Student: This site poses a mixed chemical problem. A helix shows greasy side chains with acids among them, and beside it runs a strand whose backbone can still pair with a partner. A binder has to bury oil, answer charge and line up its own backbone, all at once. The target is a DUF3194 domain-containing protein from Pyrobaculum, perhaps only one domain of it, and the binder is a nanobody.
Target sequence: MRLTRSLHGLREGRRLREGDSLDEAEYISSQVVKYLEKKLGETAKHILVTVTYTEDGVEVEVDVDASVLVDDAYLQKVVDEAAELGVCLADLIKEKGWPLAENDSEVCWKS
Starting nanobody sequence: EVQLVESGGGLVQAGGSLRLSCVASGITIGNDLLAWYRQPPGNERDWVATISVYLQVYADSVKGRFTVSRDNAKNTLYLQMNSLEPEDTATYYCWDRKSDIWGQGTLVTVSS

In silico complex, binder last:
């Protein structure tokens, strides 16, 4: 089963020339994937994180194909939490700058 | 020798579609971060889209119209361009971050 969640972050779009926004997107996606693997393990068959930089902020979309044995409500909750983690990290990077200090991201991992 | 070669460009009417290919040789693109850029006539090279293992990133101007993908078996990066507009007219380049190699470009011209 596959579920998708999109949330809008509050980050200005930038050109990906010297790796600023790209390194940030890779970091965000790695954290989202880590969360999904923690909650779903091998039941997550495919994971895709799509990041879009807009003038109004950052959009994070999470797309997961999971085993049919995973409860639909649980899967939806986990995917929503993963997308919220992504947006939280994008907002945090906006506030504190890139790269984040070692423990800054802990605030986004509340669940 | 490491090379990236773009193809698939051409002349197309506004609203049309094109699919660009970028074939790598001398390297395996595998899990590399790969990107598409474009250079409109008389302007600077602008970023379009990026792909890696779990990640796709798009410029706002192409979101919903362009899709980046890759086929590792063919060592090829793709850019599917739909709903083309005259401002999409540019030479399109692929880039591999790991090797810092650029292709020589393929021209896309969108007429009204």
């Amino acid at each position: 089963m596959r579920l998708t969640r999109s949330l809008h972050g509050l980050r200005e779009g930038r050109r990906l020339r010297e790796g600023d926004s790209l390194d940030e997107a890779e970091y965000i996606s790695s954290q989202v994937v880590k969360y999904l693997e923690k909650k779903l393990g091998e039941t997550a068959k495919h994971i895709l994180v799509t990041v879009t930089y807009t003038e109004d902020g950052v959009e994070v979309e999470v797309d997961v194909d999971a085993s049919v044995l995973v409860d639909d409500a649980y899967l939806q909750k986990v995917v929503d939490e993963a997308a919220e983690l992504g947006v939280c990290l994008a907002d945090l990077i906006k506030e504190k700058g890139w790269p984040l200090a070692e423990n800054d991201s802990e605030v986004c991992w509340k669940s | 020798e490491v090379q990236l070669v773009e193809s698939g460009g051409g002349l197309v009417q506004a609203g049309g579609s094109l699919r660009l290919s970028c074939v790598a040789s001398g390297i395996t693109i595998g899990n590399d971060l790969l990107a598409w850029y474009r250079q409109p006539p008389g302007n600077e090279r602008d970023w379009v889209a990026t792909i890696s293992v779990y990640l796709q990133v798009y410029a706002d101007s192409v979101k919903g119209r362009f899709t980046v993908s890759r086929d590792n078996a063919k060592n090829t990066l793709y850019l599917q361009m739909n709903s083309l507009e005259p401002e999409d007219t540019a030479t399109y380049y692929c880039w591999d971050r790991k090797s810092d190699i650029w292709g020589q470009g393929t021209l896309v011209t969108v007429s009204s």
How does the parent sequence meet that problem?

Tutor: Mostly with CDR2. Numbering each chain sequentially, binder residues Y54, Q56 and Y58 pair backbone to backbone with target strand residues V49 and V51. Between them, L55 packs against the target helix at A25, E26 and S29, and also touches V51. In CDR1, L33 rests on target L22 and E26. In CDR3, R97 forms salt bridges with target D23 and E26. Every structure and binding effect we discuss is computed, not measured, so whether any of these designs really binds is unknown.

Student: The first candidate carries Q56L in CDR2 and R97K in CDR3. Would you tag it better, worse or a tie?

Tutor: Worse, by prediction, so the parent sequence stays. Q56 packs on target L48 and pairs with V49 and V51, while R97 bridges D23 and E26. The model offers no reliable pose for the pair, so the new contacts are unknown. Leucine should suit greasy L48, and lysine keeps the positive charge, so simple chemistry doesn't explain the loss or say which mutation causes it.

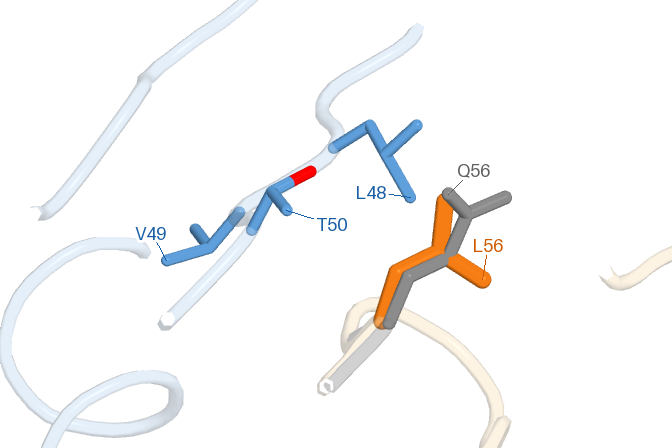
Close-up of Q56L, with the old side chain in gray, the new one in orange and target residues L48, V49 and T50 in blue. Here and below, any dashes link polar atoms that lie close in one sampled model; the description keeps to bonds found in a majority of the models.

Student: Next come L33K in CDR1 and Q56T in CDR2. Is this candidate affinity-enhancing, affinity-reducing or neutral?

Tutor: Affinity-reducing, according to the model, and the parent sequence is unchanged. L33 packs on target L22 and E26; Q56 covers L48 and pairs along the strand. No dependable pose comes back for the variant. A plausible cost is lysine's charge beside greasy L22, though nearby E26 could partly welcome it. Threonine is also shorter than glutamine, and the two effects can't be separated.

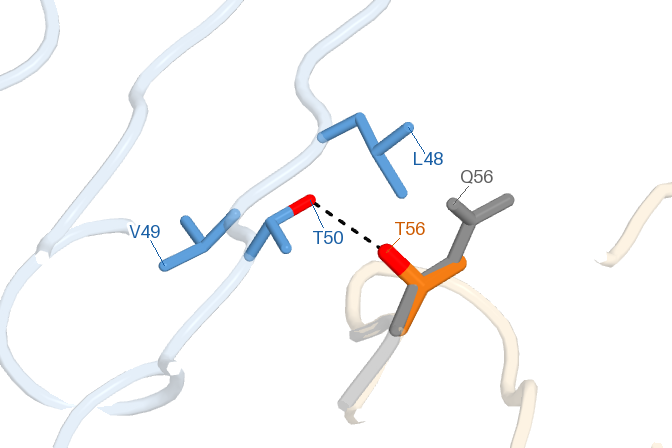
Close-up of Q56T, with target residues L48, V49 and T50.

Student: Now L55I and Y58W, both in CDR2. How does this candidate bind compared with the parent sequence?

Tutor: Much more weakly, the predictions say, so neither mutation is kept. L55 fills the space between target helix residues A25, E26 and S29 and strand residue V51. Y58 packs on T50 and pairs with V51. The modelled pose is too uncertain to show what replaces those contacts. Isoleucine is as greasy as leucine but branches differently, and tryptophan is bulkier than tyrosine, so shape may matter more here than oiliness.

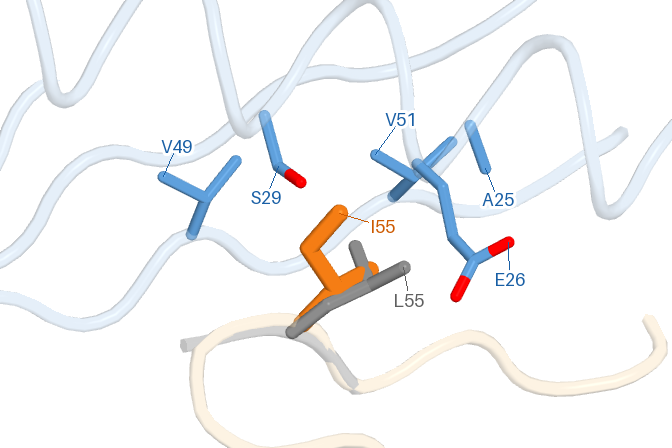
Close-up of L55I, laid onto the earlier design's pose, with target residues A25, E26, S29, V49 and V51.

Student: What verdict would you give V57I in CDR2 together with R97W in CDR3?

Tutor: Strongly unfavourable; predicted binding drops a long way, and the parent sequence holds. V57 packs on target L16, V51 and Y53, and R97 bridges D23 and E26. The variant has no trustworthy pose. Tryptophan carries no positive charge to answer those two acids, which probably hurts, but the added bulk of isoleucine may contribute too.

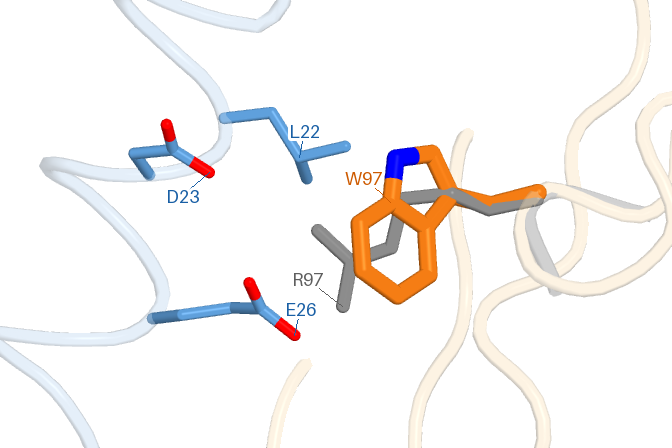
Close-up of R97W, laid onto the earlier design's pose, with target residues L22, D23 and E26.

Student: Say Q56L and V57A go into CDR2 together. Gain, loss or no real change?

Tutor: A gain, by prediction, and both mutations carry forward into a new parent sequence. Where Q56 touched only L48 with its side chain, L56 packs on L48 and T50, and the backbone pairing with V49 and V51 survives. V57 had packed on L16, V51 and Y53; A57 makes only slight contact with A25 and V51. Elsewhere, binder W47 moves from L16 to Y53, Y58 adds backbone pairing with Y53, and D46 loses its salt bridge with R15. Greasy leucine against L48 is a likely help, but the pair was tested as one.

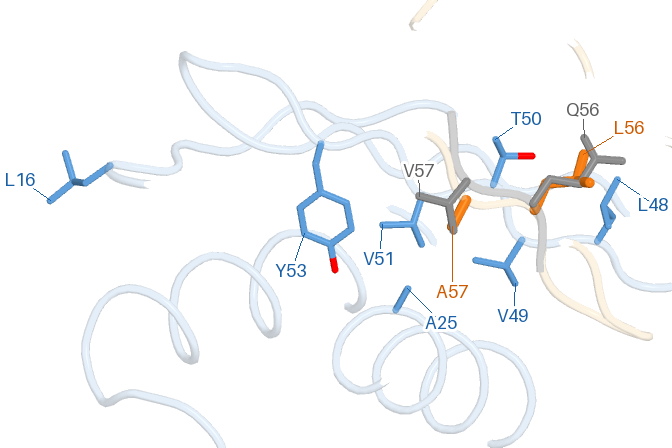
Close-up of Q56L and V57A, with target residues L16, A25, L48, V49, T50, V51 and Y53.

Student: From that new parent sequence, take L56F and Y58D. Better, worse or tie?

Tutor: Far worse, as modelled, so L56 and Y58 remain. L56 packs on target L48 and T50, and Y58 packs on T50 while pairing with V51 and Y53. The variant's pose can't be relied on. Aspartate gives up the aromatic ring that lies on T50 and brings a negative charge, a likely part of the loss. The larger ring at 56 could also contribute.

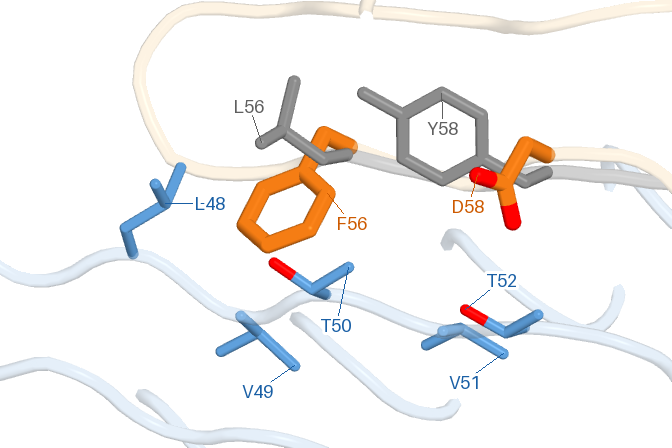
Close-up of L56F and Y58D, laid onto the earlier design's pose, with target residues L48, V49, T50, V51 and T52.

Student: How would you classify A57Y with Y58I: affinity-enhancing, affinity-reducing or neutral?

Tutor: Strongly affinity-reducing, on prediction, and the parent sequence stands. A57 sits lightly against target A25 and V51; its neighbour Y58 packs on T50 and pairs with the strand. The model can't settle on a pose. Tyrosine is far larger than alanine, so crowding at 57 is a reasonable suspicion, with the lost ring at 58 as a second one.

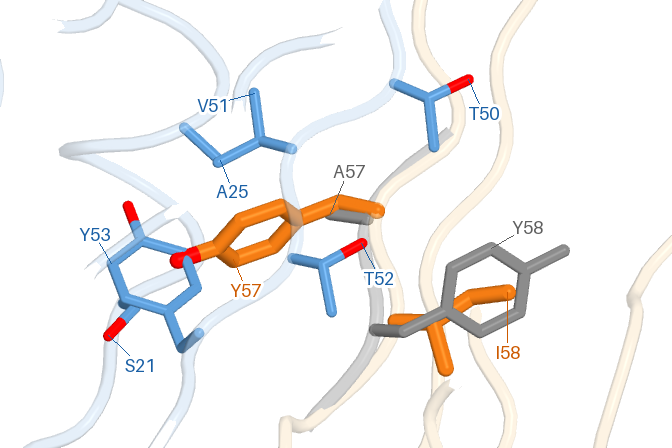
Close-up of A57Y and Y58I, laid onto the earlier design's pose, with target residues S21, A25, T50, V51, T52 and Y53.

Student: Describe how a candidate with L33I in CDR1 and Y58L in CDR2 binds against the parent sequence.

Tutor: It is expected to bind far more weakly, so both mutations are dropped. L33 packs on target L22 and E26, and Y58 on T50. There is no firm pose to compare. Both replacements are greasy, so hydrophobicity alone evidently isn't enough. Leucine lacks tyrosine's flat ring and hydroxyl, which may matter at 58, but the change of shape at 33 is mixed in.

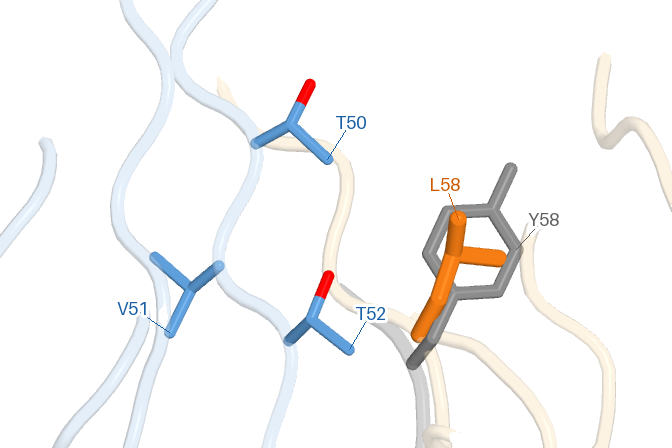
Close-up of Y58L, with target residues T50, V51 and T52.

Student: What verdict for L55W and A59M, both in CDR2?

Tutor: Very unfavourable in the predictions, and the parent sequence is kept. L55 lies among target A25, E26, S29 and V51, while A59 only brushes Y53. The new arrangement is unresolved. Both mutations add bulk, so overcrowding is the likeliest reading, though nothing shows which side chain is the greater burden.

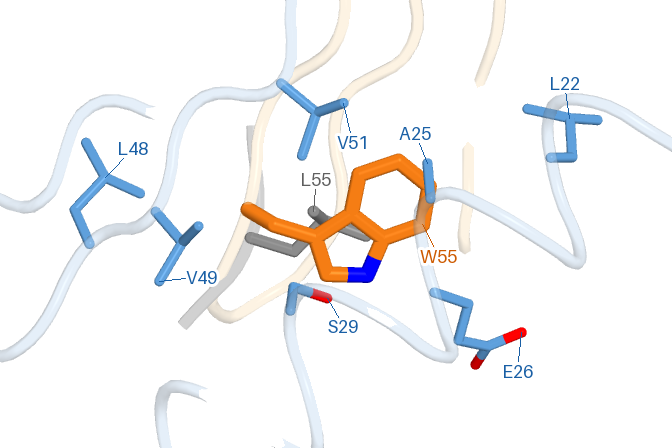
Close-up of L55W, with target residues L22, A25, E26, S29, L48, V49 and V51.

Student: Suppose Y54F and L55G are engineered into CDR2. Gain, loss or no real change?

Tutor: A large predicted loss, leaving the parent sequence as it was. Y54 packs on target V33 and I47 and pairs with V49; L55 packs against the helix and V51. The variant's contacts can't be read with confidence. Glycine has no side chain to fill leucine's place, which probably costs a good deal. Phenylalanine removes only a hydroxyl, but its share isn't isolated.

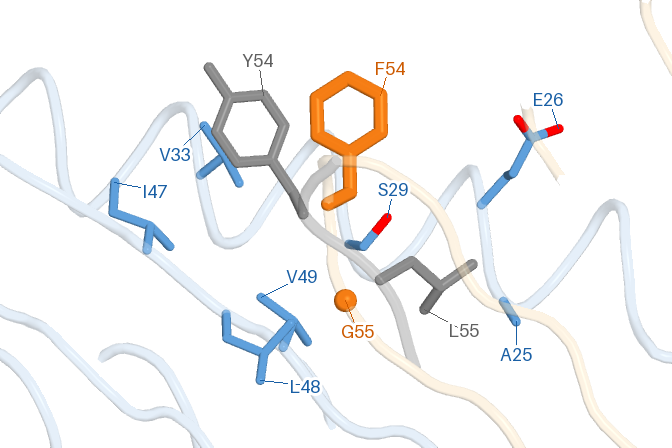
Close-up of Y54F and L55G, laid onto the earlier design's pose, with target residues A25, E26, S29, V33, I47, L48 and V49.

Student: Tag L55V with Y58F, again in CDR2: better, worse or tie?

Tutor: Far worse, the model predicts, so the parent sequence doesn't move. L55 meets A25, E26, S29 and V51 on the target; Y58 rests on T50. Once more the pose is too doubtful to interpret. Valine is greasy but shorter than leucine, so it may fill the space less well. Phenylalanine keeps the ring and loses the hydroxyl, and that could matter as well.

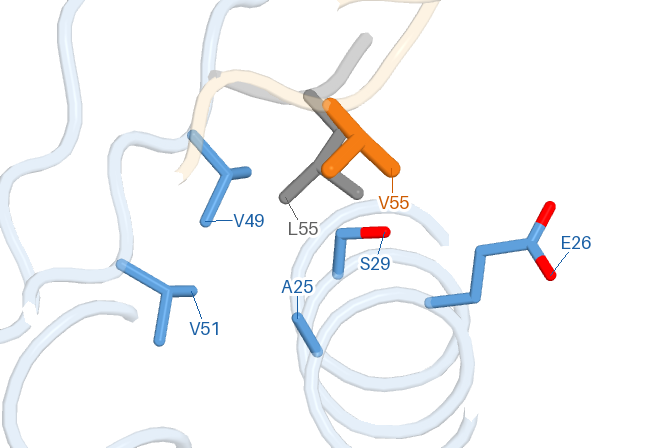
Close-up of L55V, laid onto the earlier design's pose, with target residues A25, E26, S29, V49 and V51.

Student: And Y54F with A57V: affinity-enhancing, affinity-reducing or neutral?

Tutor: Affinity-reducing by a wide margin, in the computed ranking; Y54 and A57 stay. Y54 packs on target V33 and I47, and A57 lies close to A25 and V51. No settled pose emerges. Valine was the original residue at 57, but its neighbour at 56 is now leucine. The extra bulk may fit poorly there, or the missing hydroxyl at 54 may matter; this pair can't decide.

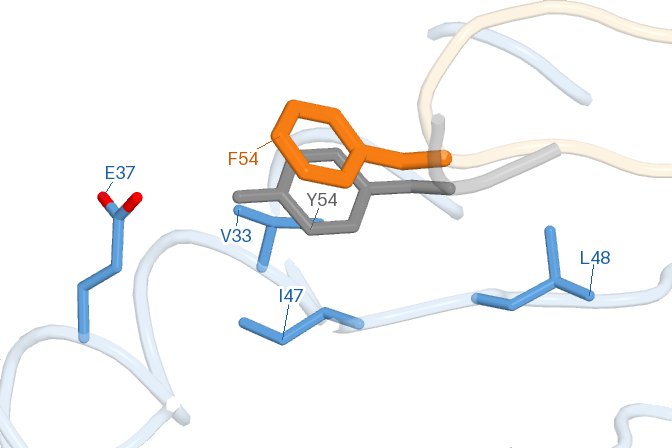
Close-up of Y54F, with target residues V33, E37, I47 and L48.

Student: How does a candidate with Y54G and Y58D compare with the parent sequence?

Tutor: It is predicted to bind more weakly, so the parent sequence remains. This time the contacts are visible. G54 keeps the backbone pairing with target V49, and its backbone gains a hydrogen bond to S29, but the packing on V33 and I47 is gone. D58 keeps its pairing with V51 and Y53 and hydrogen-bonds to T52, yet no longer packs on T50. Losing two aromatic side chains probably outweighs the new polar contacts.

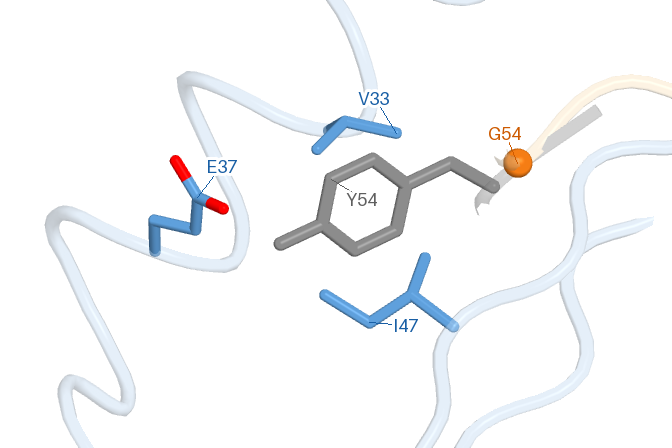
Close-up of Y54G, with target residues V33, E37 and I47.

Student: What verdict would you give T28N in CDR1 with S52D in CDR2?

Tutor: Strongly favourable; predicted binding rises by a large step, and both mutations join the parent sequence. Neither T28 nor S52 has a steady contact with the target, and N28 gains none. D52 ends up near target E26, a like charge that should, if anything, repel. W47 now also packs on L22, and binder D60 no longer sits close to the like charge of E55. Those shifts look too modest to explain the size of the gain, and its source remains open.

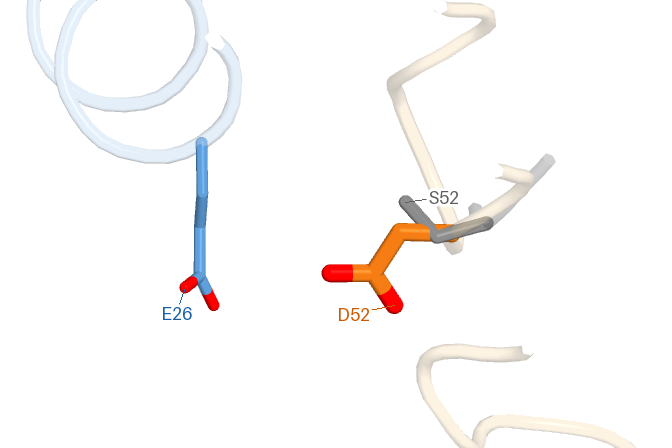
Close-up of S52D, with target residue E26.

Student: Working from that updated parent sequence, put T50D and Y58M into CDR2. Gain, loss or no real change?

Tutor: A large loss, by prediction, and neither is carried forward. Binder T50 packs on target L22, while Y58 packs on the target's own T50. The pose is not dependable. Aspartate would set a negative charge against greasy L22, a likely penalty, and methionine replaces the ring at 58 with a flexible chain. Either could be responsible.

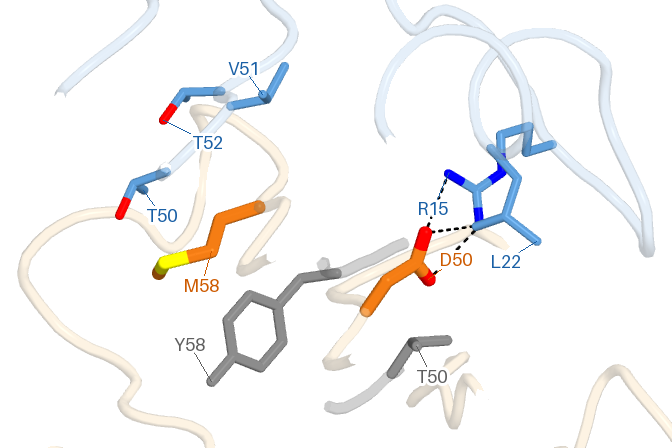
Close-up of Y58M and T50D, with target residues R15, L22, T50, V51 and T52.

Student: Better, worse or tie for L56N with Y58W?

Tutor: Far worse, as computed, and the parent sequence is retained. N56 keeps the pairing with V49 and V51 and still packs on target T50, but loses L48. W58 also packs on T50, yet its backbone pairing with Y53 disappears. Around them, W47 lets go of L22 and L55 lets go of E26, while binder W95 picks up L22. Polar asparagine is probably a poor match for L48, though the tryptophan came with it.

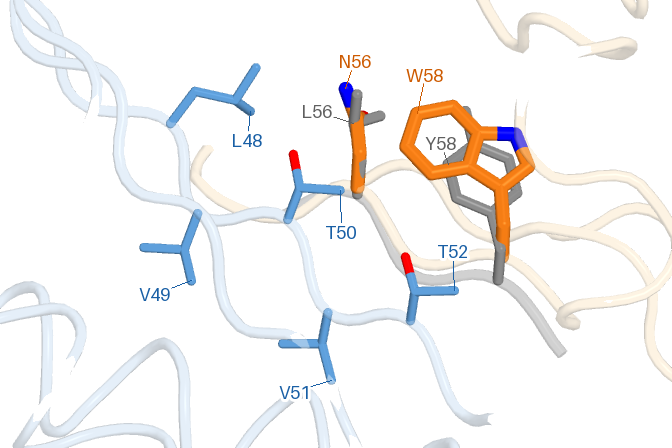
Close-up of L56N and Y58W, with target residues L48, V49, T50, V51 and T52.

Student: Classify L56T with A57M for me: affinity-enhancing, affinity-reducing or neutral?

Tutor: Strongly affinity-reducing in the model, so L56 and A57 persist. T56 trades packing on target L48 and T50 for a hydrogen bond to T50, with the strand pairing intact. M57 reaches more of the target than alanine did, packing on L22, A25 and Y53. But W47 loses S21, L22 and Y53. Perhaps the larger methionine displaces the tryptophan, so its added contacts bring no net benefit.

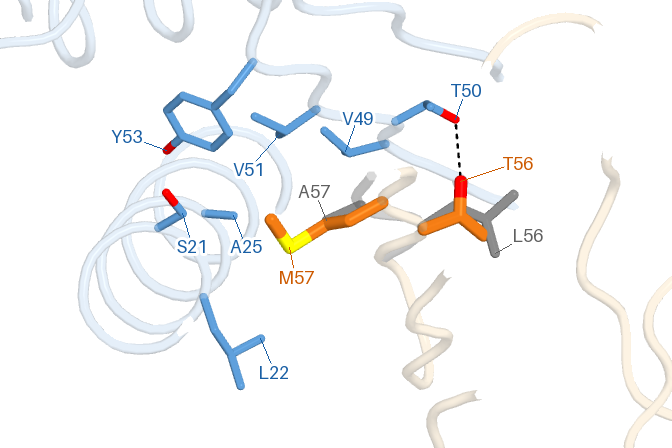
Close-up of L56T and A57M, with target residues S21, L22, A25, V49, T50, V51 and Y53.

Student: Now N31G in CDR1 and A57V in CDR2. How does that candidate bind beside the parent sequence?

Tutor: Far more weakly, the predictions indicate, and the parent sequence survives. Residue 31 has no steady target contact before or after. V57 packs on Y53, whereas A57 only grazed A25 and V51. The whole pose shifts, and W47 again loses S21, L22 and Y53. Extra bulk at 57 is a plausible cause, but glycine's added flexibility in CDR1 can't be excluded.

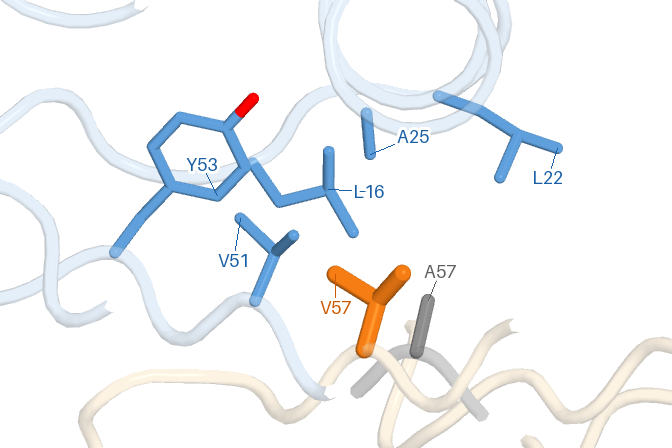
Close-up of A57V, with target residues L16, L22, A25, V51 and Y53.

Student: What verdict on L33F in CDR1 with L56F in CDR2?

Tutor: Clearly unfavourable; predicted binding falls far, and both leucines stay. Yet F33 still packs on target L22 and E26, and F56 still packs on L48 and T50 and pairs with V49 and V51. The visible losses are W47 from S21 and L55 from E26. These contacts don't really explain so large a drop. The bulk of two added rings may strain the fit, but that is only a guess.

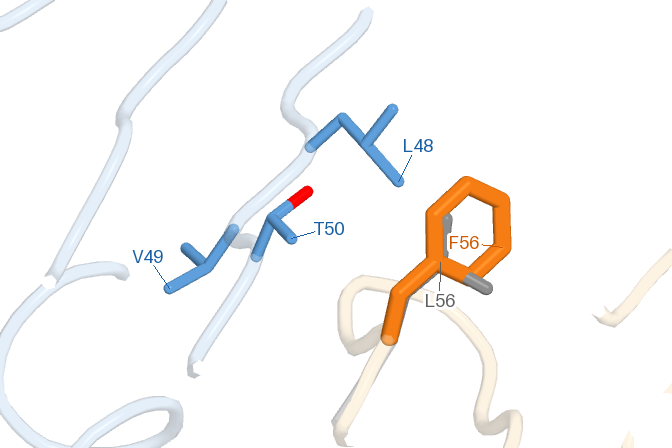
Close-up of L56F, with target residues L48, V49 and T50.

Student: Which sequence is the overall best, then?

Tutor: The one holding T28N, S52D, Q56L and V57A, predicted to bind far better than the starting nanobody.
Final nanobody sequence: EVQLVESGGGLVQAGGSLRLSCVASGINIGNDLLAWYRQPPGNERDWVATIDVYLLAYADSVKGRFTVSRDNAKNTLYLQMNSLEPEDTATYYCWDRKSDIWGQGTLVTVSS

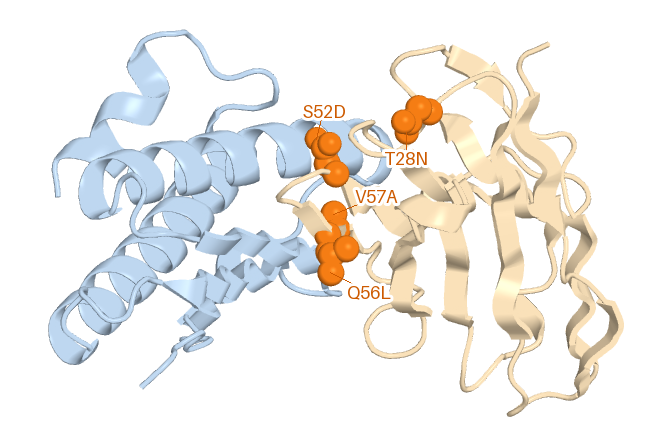
The whole final complex, with the target in pale blue, the binder in pale orange and the side chains that differ from the start as orange spheres.

Student: So what does this target want from a binder?

Tutor: The predictions favor a CDR2 that pairs with the strand at V49, V51 and Y53 while its side chains fit closely. At 55, keep leucine against the helix: isoleucine, valine, tryptophan and glycine all sit in losing pairs. At 56, leucine suits L48 and T50. It appears in one losing pair and one winning pair, so its partner matters, while phenylalanine, asparagine and threonine appear only in losses.

At 57, small looks best. Alanine came in with a gain, and every larger residue tried there accompanied a large loss, even when it made more contacts. At 54 and 58, keep tyrosine; no replacement tried at either position is in a winning pair.

Student: And outside that stretch?

Tutor: Keep leucine at 33 for L22, and a side chain at 50 that doesn't bring a negative charge to L22. Keep arginine at 97, whose positive charge answers E26. W47 is worth protecting, since it covers S21, L22 and Y53, and K63 bridges E59, though neither was varied. N28 and D52 are favored only as a pair, for reasons the contacts don't reveal. Above all, avoid judging a mutation by greasiness or contact alone. Since the mutations came in pairs, each of these single-position lessons is a lead to test rather than a settled rule.